Student: A glutamine sits on a strand of this site, just ahead of a polar, charged loop. The target is a DUF2945 domain-containing protein from Actinomadura bangladeshensis, possibly just one domain of it, and the binder is a nanobody.

Target: MEQFSVGDHVRWNSEAGYVEGVIIKKHTKDVEYKGHMRRCSKDDPQYEIQSDKTDHVAMHKGKALTKL

Starting binder: QVQLVESGGGLVQAGGSLRLSCAASGRTDIVKNVGWFRQAQGKEREFVATIKLKSGSTYYTNSVKGRFTISRDDATNTVYLQMNSLKPEDTAIYYCAAALGRLSEPTMREDDVNYWGQGTQVTVSS

How do they meet?

Tutor: The structures and binding outcomes here are all computer predictions, with designs compared by a modelled interface score. Numbering runs sequentially along each chain, not by an antibody scheme.

That glutamine is the target's Q50, contacted by binder K32 in CDR1 and R102 in CDR3. Binder Q1 and I30 lie against target G7, while N114 and Y115 meet target V6. Swaps are always in the binder, each made on the best design so far.

Student: In CDR3, D111 forms a salt bridge with target K25, and Y115 hydrogen-bonds to the backbone of target V6. What does D111L+Y115L do?

Tutor: It ranks worse, and the model cannot place the mutant reliably. Leucine can supply neither polar interaction, so either loss could be responsible.

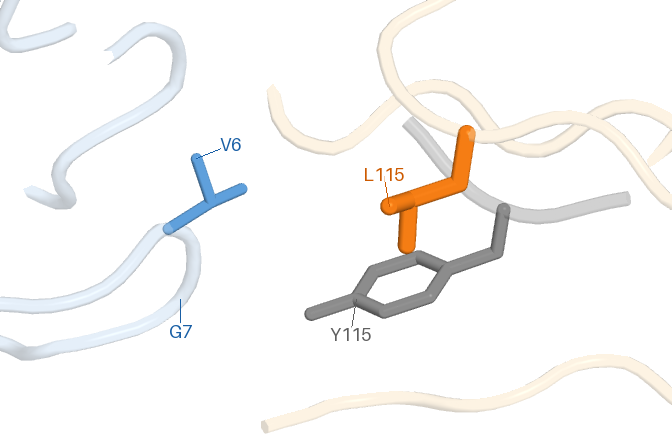
Y115L near target V6 and G7, with the old side chain gray, the new one orange and target residues blue. In every panel, a dashed line is a polar contact in that particular model; the discussion ignores those that don't recur across predictions.

Student: K32 rests against target Q50. How about K32N?

Tutor: That is expected to help, and it becomes the best design so far. N32 makes no lasting target contact, but in CDR3, L100 now leans on target I24, and R102 lies against Q50 and bonds to the target's D52 backbone. Y115 loses its hydrogen bond. The shorter side chain may leave CDR3 room to settle.

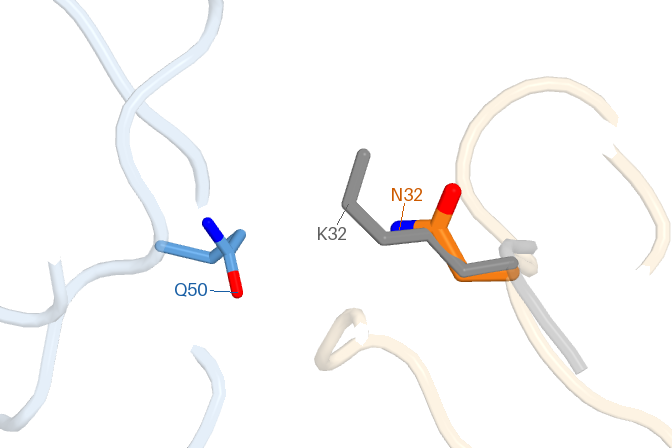
K32N beside target Q50.

Student: I30, in CDR1, covers target G7 and V22. What about I30Y?

Tutor: The ranking is about the same, so I30 stays. Tyrosine keeps V22 and touches and hydrogen-bonds to target H9, but the G7 contact goes, as does L100's contact with I24. Gains and losses plausibly cancel.

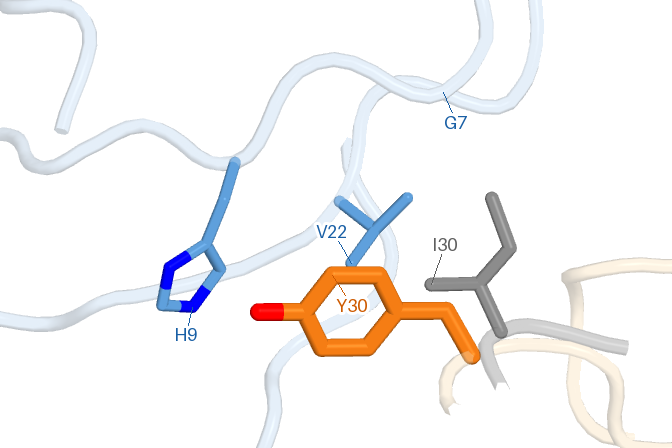
I30Y with target G7, H9 and V22.

Student: M108 in CDR3 has no regular contact with the target. Does M108I matter?

Tutor: By the score it is a tie, and M108 remains. Isoleucine also stays clear of the target. Binder D112 gains a salt bridge to target K25, with no evident benefit.

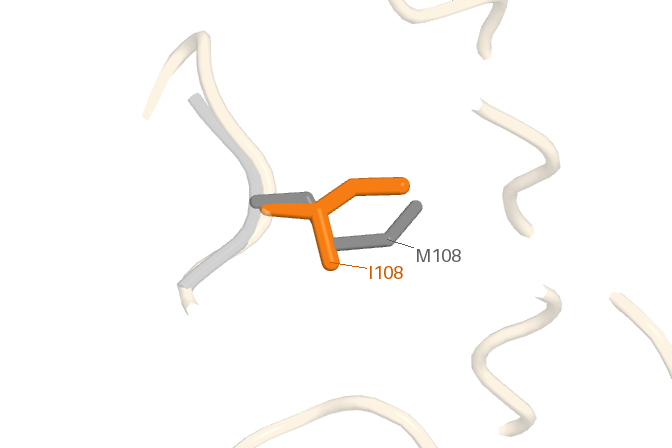
M108I, with no target residue close enough to draw.

Student: Take I30M+Y115R, where I30 meets target G7 and V22 and Y115 now only grazes V6.

Tutor: This mutant is far inferior by the score, with no dependable binding arrangement. A flexible methionine may fit the patch poorly, or arginine may be a bad substitute for the aromatic ring; the pair cannot tell us which.

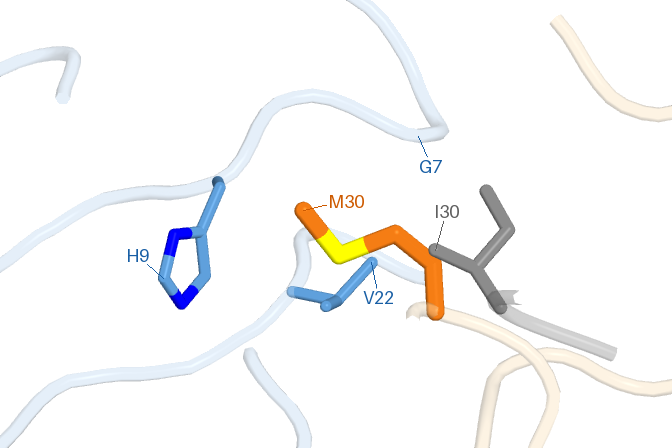
I30M with target G7, H9 and V22.

Student: G101 hardly reaches target I24 and Q50. R102 contacts Q50, T54 and D55, bonds to the D52 and T54 backbones, and forms a salt bridge with D55. What of G101R+R102K?

Tutor: It ranks better, and both swaps are carried forward. R101 lies across target I24 and V57, probably using its hydrocarbon stem as a nonpolar surface. K102 gives up the salt bridge but bonds to the backbones of target S51, D52 and T54, while its own backbone still bonds to Q50. Lysine's compact amino group seems suited to this loop's carbonyls, though neither swap can claim the gain alone.

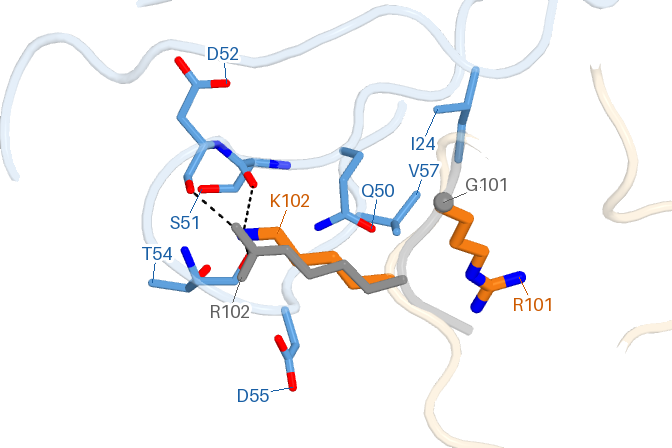
G101R+R102K with target I24, Q50, S51, D52, T54, D55 and V57.

Student: With K102 bonded to that target loop and resting against Q50 and D55, what happens with K102T?

Tutor: It is expected to hurt badly. Threonine retains the main-chain bond to Q50 and the D55 contact, but the bonds to the loop backbone vanish. It is presumably too short to reach them, and it lacks the positive charge.

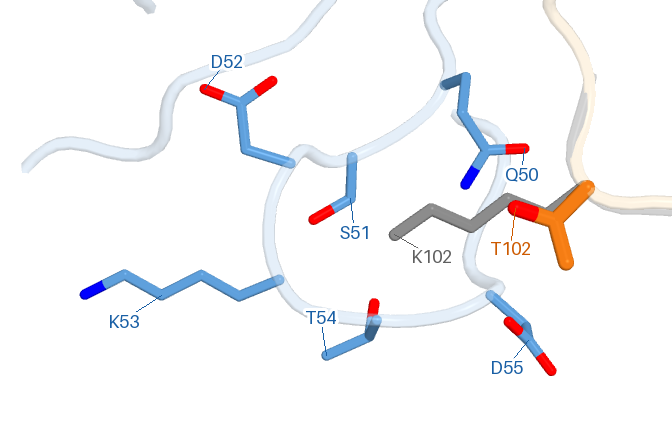
K102T with target Q50 and the S51 to D55 stretch.

Student: R27 in CDR1 just brushes target G7. And R27K?

Tutor: Lysine is superior by the score and joins the best design so far. K27 hydrogen-bonds to the G7 backbone, and binder Q1 gains bonds to target D8 and the V6 backbone. The smaller charged tip may let both residues fit along this edge.

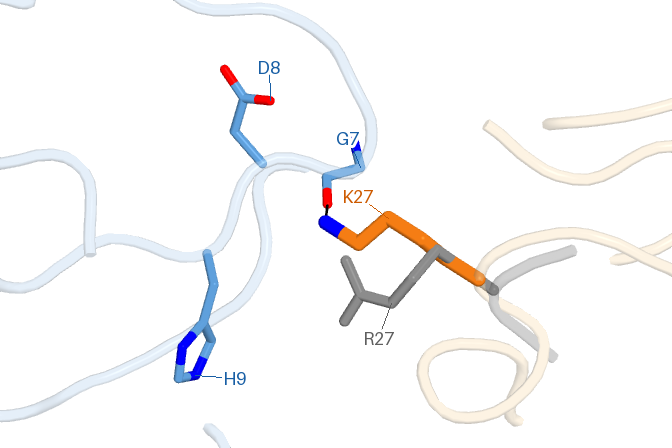
R27K with target G7, D8 and H9.

Student: P106 in CDR3 makes no sustained target contact. What does P106R bring?

Tutor: No clear change in rank, so it is set aside. Arginine finds no steady partner on the target either, which probably explains the indifference.

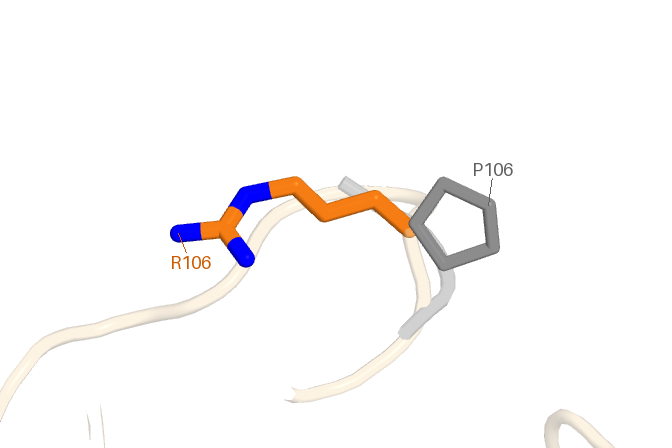
P106R, with no target residue near enough to show.

Student: Nearby S104 also lacks a regular contact. How does S104K fare?

Tutor: It comes out roughly level and is not adopted here. K104 only skims target D55. The charges are complementary, but such a glancing approach apparently adds little.

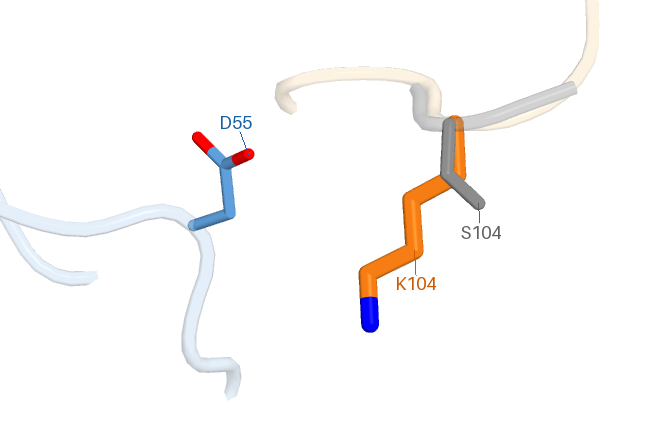
S104K near target D55.

Student: L100 touches target I24, R101 spans I24 and V57, and D111 is now only marginally in touch with K25. What about L100V+R101K+D111E?

Tutor: Together they rank far worse, and no trustworthy complex emerges. Each swap preserves chemical class but alters reach. Valine and lysine might cover I24 less well, although the longer acid could also contribute.

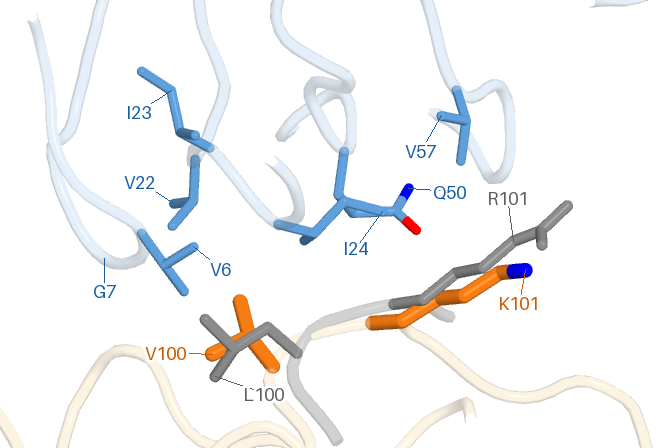
L100V+R101K with target V6, G7, V22, I23, I24, Q50 and V57.

Student: K102 still meets target Q50 and the S51, D52 and T54 backbones. What would K102H do?

Tutor: Histidine is inferior by the score, so lysine stays. H102 hydrogen-bonds to target Q50, D55 and the T54 backbone, but misses S51 and D52. A rigid, mostly neutral ring seems unable to replace a flexible cation in this loop, even with new bonds of its own.

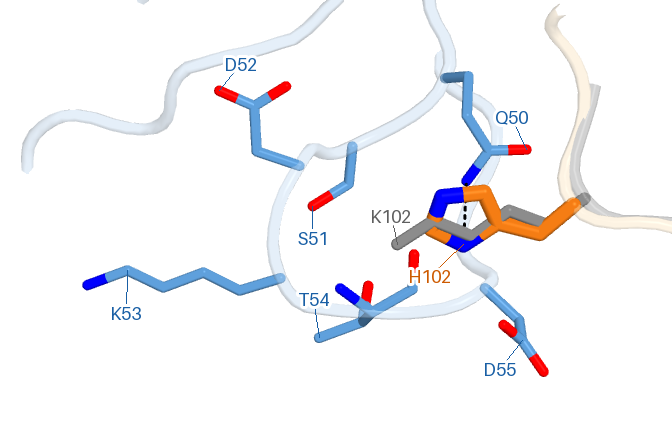
K102H with target Q50 and residues S51 through D55.

Student: Consider R101I+K102Q+N114T. R101 covers target I24 and V57, K102 holds Q50 and the loop, and N114 touches V6 and bonds to the I24 backbone.

Tutor: The combination is expected to hurt greatly, and its position on the target is uncertain. Removing the charge at 102 fits the earlier losses there, but shortening the side chains at 101 and 114 could matter too.

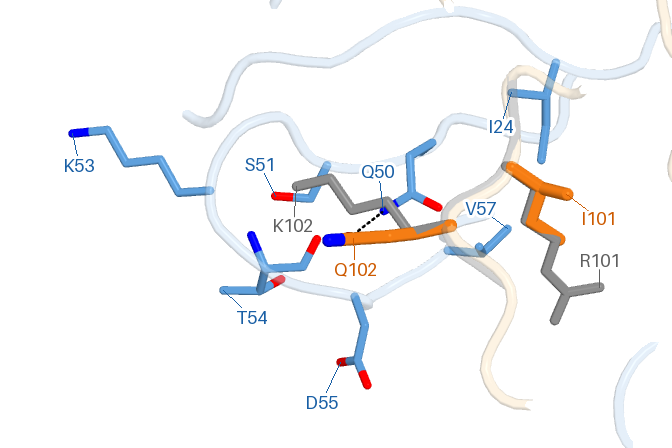
R101I+K102Q with target I24, Q50, S51, K53, T54, D55 and V57.

Student: Binder K52 in CDR2, S104 and P106 all lack steady target contacts. How does K52Y+S104K+P106R compare?

Tutor: It ranks better, and all three swaps enter the best design so far. K104 now sits against target D55 in a salt bridge, while Y52 and R106 stay off the target. That bridge is a plausible contributor, yet S104K and P106R were each neutral alone. K52Y may reshape the neighbouring CDR3, but it is never tested separately, so the credit stays with the combination.

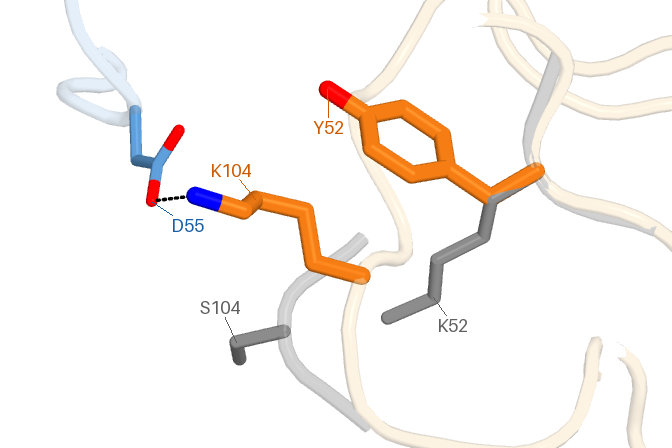
S104K+K52Y with target D55, the old binder superimposed on the new pose.

Student: I30 still sits over target G7 and V22, and Y115 lightly touches V6 and G7. What about I30P+Y115M?

Tutor: By the score it is far inferior, and the model settles on no convincing placement. Proline could distort CDR1, while methionine removes the ring at 115. Either might undermine the fit around G7.

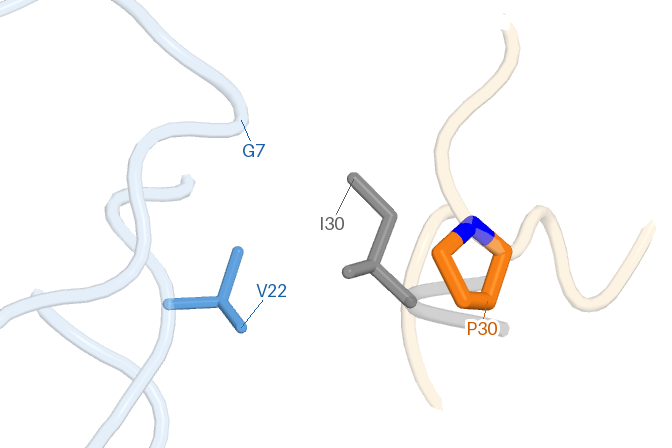
I30P with target G7 and V22.

Student: What of I30R+K102R+N114A? The old residues meet, respectively, target G7 and V22, Q50 and its loop, and V6 and the I24 backbone.

Tutor: That mutant ranks much worse, without a reliable docked structure. Arginine at 102 was workable in the starting design, so I suspect the charge brought to the nonpolar patch at 30, or the loss of N114's amide. These effects are not separated.

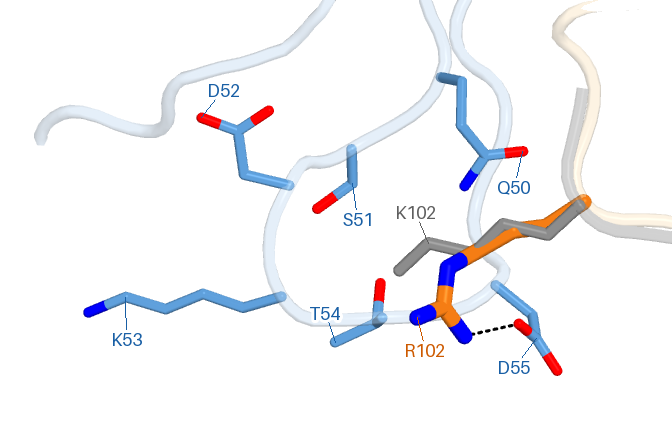
K102R with target Q50 and the S51 to D55 segment.

Student: Y115 has only glancing contact with target V6 and G7. What does Y115L do by itself?

Tutor: It is expected to hurt severely, leaving the binding mode unresolved. Those faint contacts do not explain so large a loss. Tyrosine may support the base of CDR3 or the nearby N-terminus, and its replacement could account for some of the earlier losses involving 115.

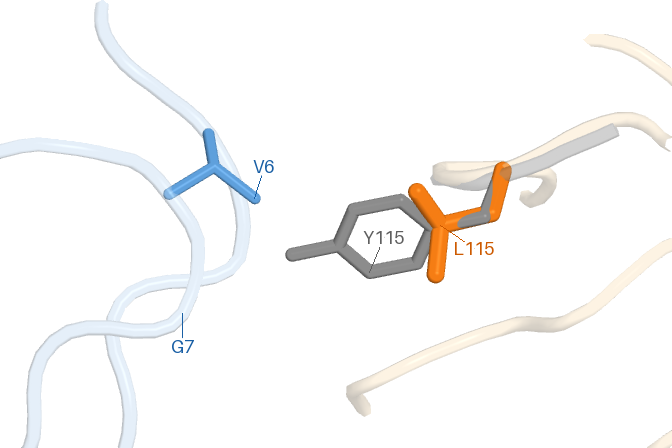
Y115L with target V6 and G7, the mutant overlaid on the earlier design's pose.

Student: And K102Q+D111L+Y115F? K102 engages target Q50 and the loop backbone, D111 grazes K25, and Y115 grazes V6 and G7.

Tutor: It ranks far worse, and the predicted placement is unreliable. Phenylalanine keeps the ring, but with charges also removed at 102 and 111, we cannot tell whether tyrosine's hydroxyl matters.

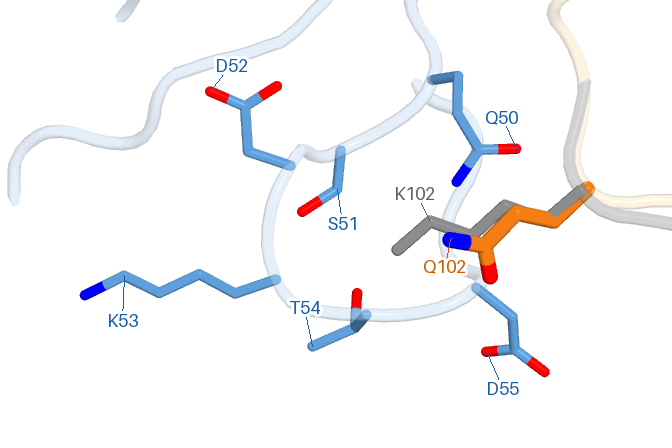
K102Q with target Q50, S51, D52, K53, T54 and D55.

Student: L100 lies against target I24, and D111 is at the fringe of K25. How about L100W+D111Y?

Tutor: This pair is greatly inferior by the score and yields no credible complex. Tryptophan may crowd the surface around I24, or tyrosine may disturb CDR3 where an acid used to sit.

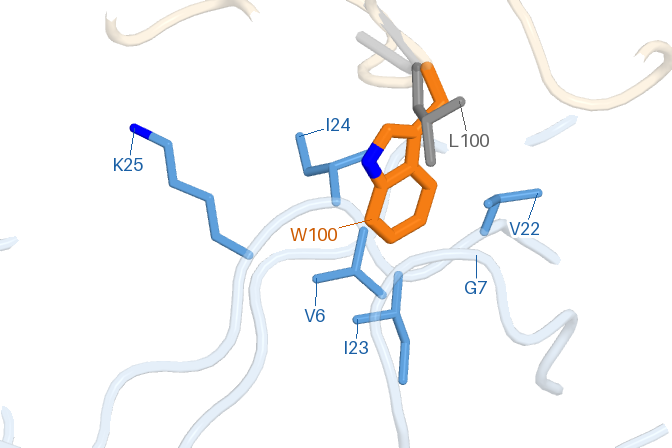
L100W with target V6, G7 and V22 through K25, the mutant overlaid on the earlier design's pose.

Student: Which design comes out on top?

Tutor: The one carrying R27K+K32N+K52Y+G101R+R102K+S104K+P106R. It ranks far better than the start, and its predicted interface is confident.

Final binder: QVQLVESGGGLVQAGGSLRLSCAASGKTDIVNNVGWFRQAQGKEREFVATIYLKSGSTYYTNSVKGRFTISRDDATNTVYLQMNSLKPEDTAIYYCAAALRKLKERTMREDDVNYWGQGTQVTVSS

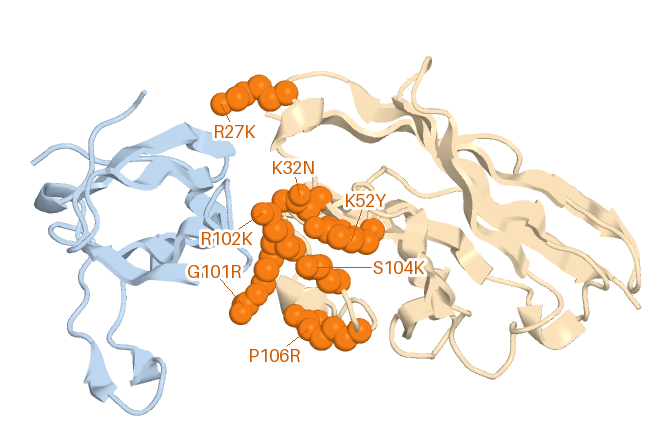
The whole final complex, with the target pale blue, the binder pale orange and side chains that differ from the start as orange spheres.

Student: So what does this target want from a binder?

Tutor: The predictions favor a long, positive side chain at binder 102, with lysine reaching the backbone of target S51, D52 and T54 while its main chain bonds to Q50. Beside it, the best design pairs K104 with target D55, though that swap helps only in company.

The nonpolar patch at target I24 and V57 is covered by binder L100 and R101, and N114 supplies an amide for the I24 backbone. Along target V6, G7 and D8, the model favors hydrogen bonds from binder Q1 and K27. Binder I30 covers G7 and V22, with tyrosine an even trade, and a small, neutral asparagine is preferred to lysine at 32.

The predictions argue against short or neutral replacements at 102, and for keeping Y115 despite its light contact. Changes at 100, 111 and 114 also call for caution, although they lose only in combinations. Single swaps at 106 and 108, which stay off the target, offer no predicted gain.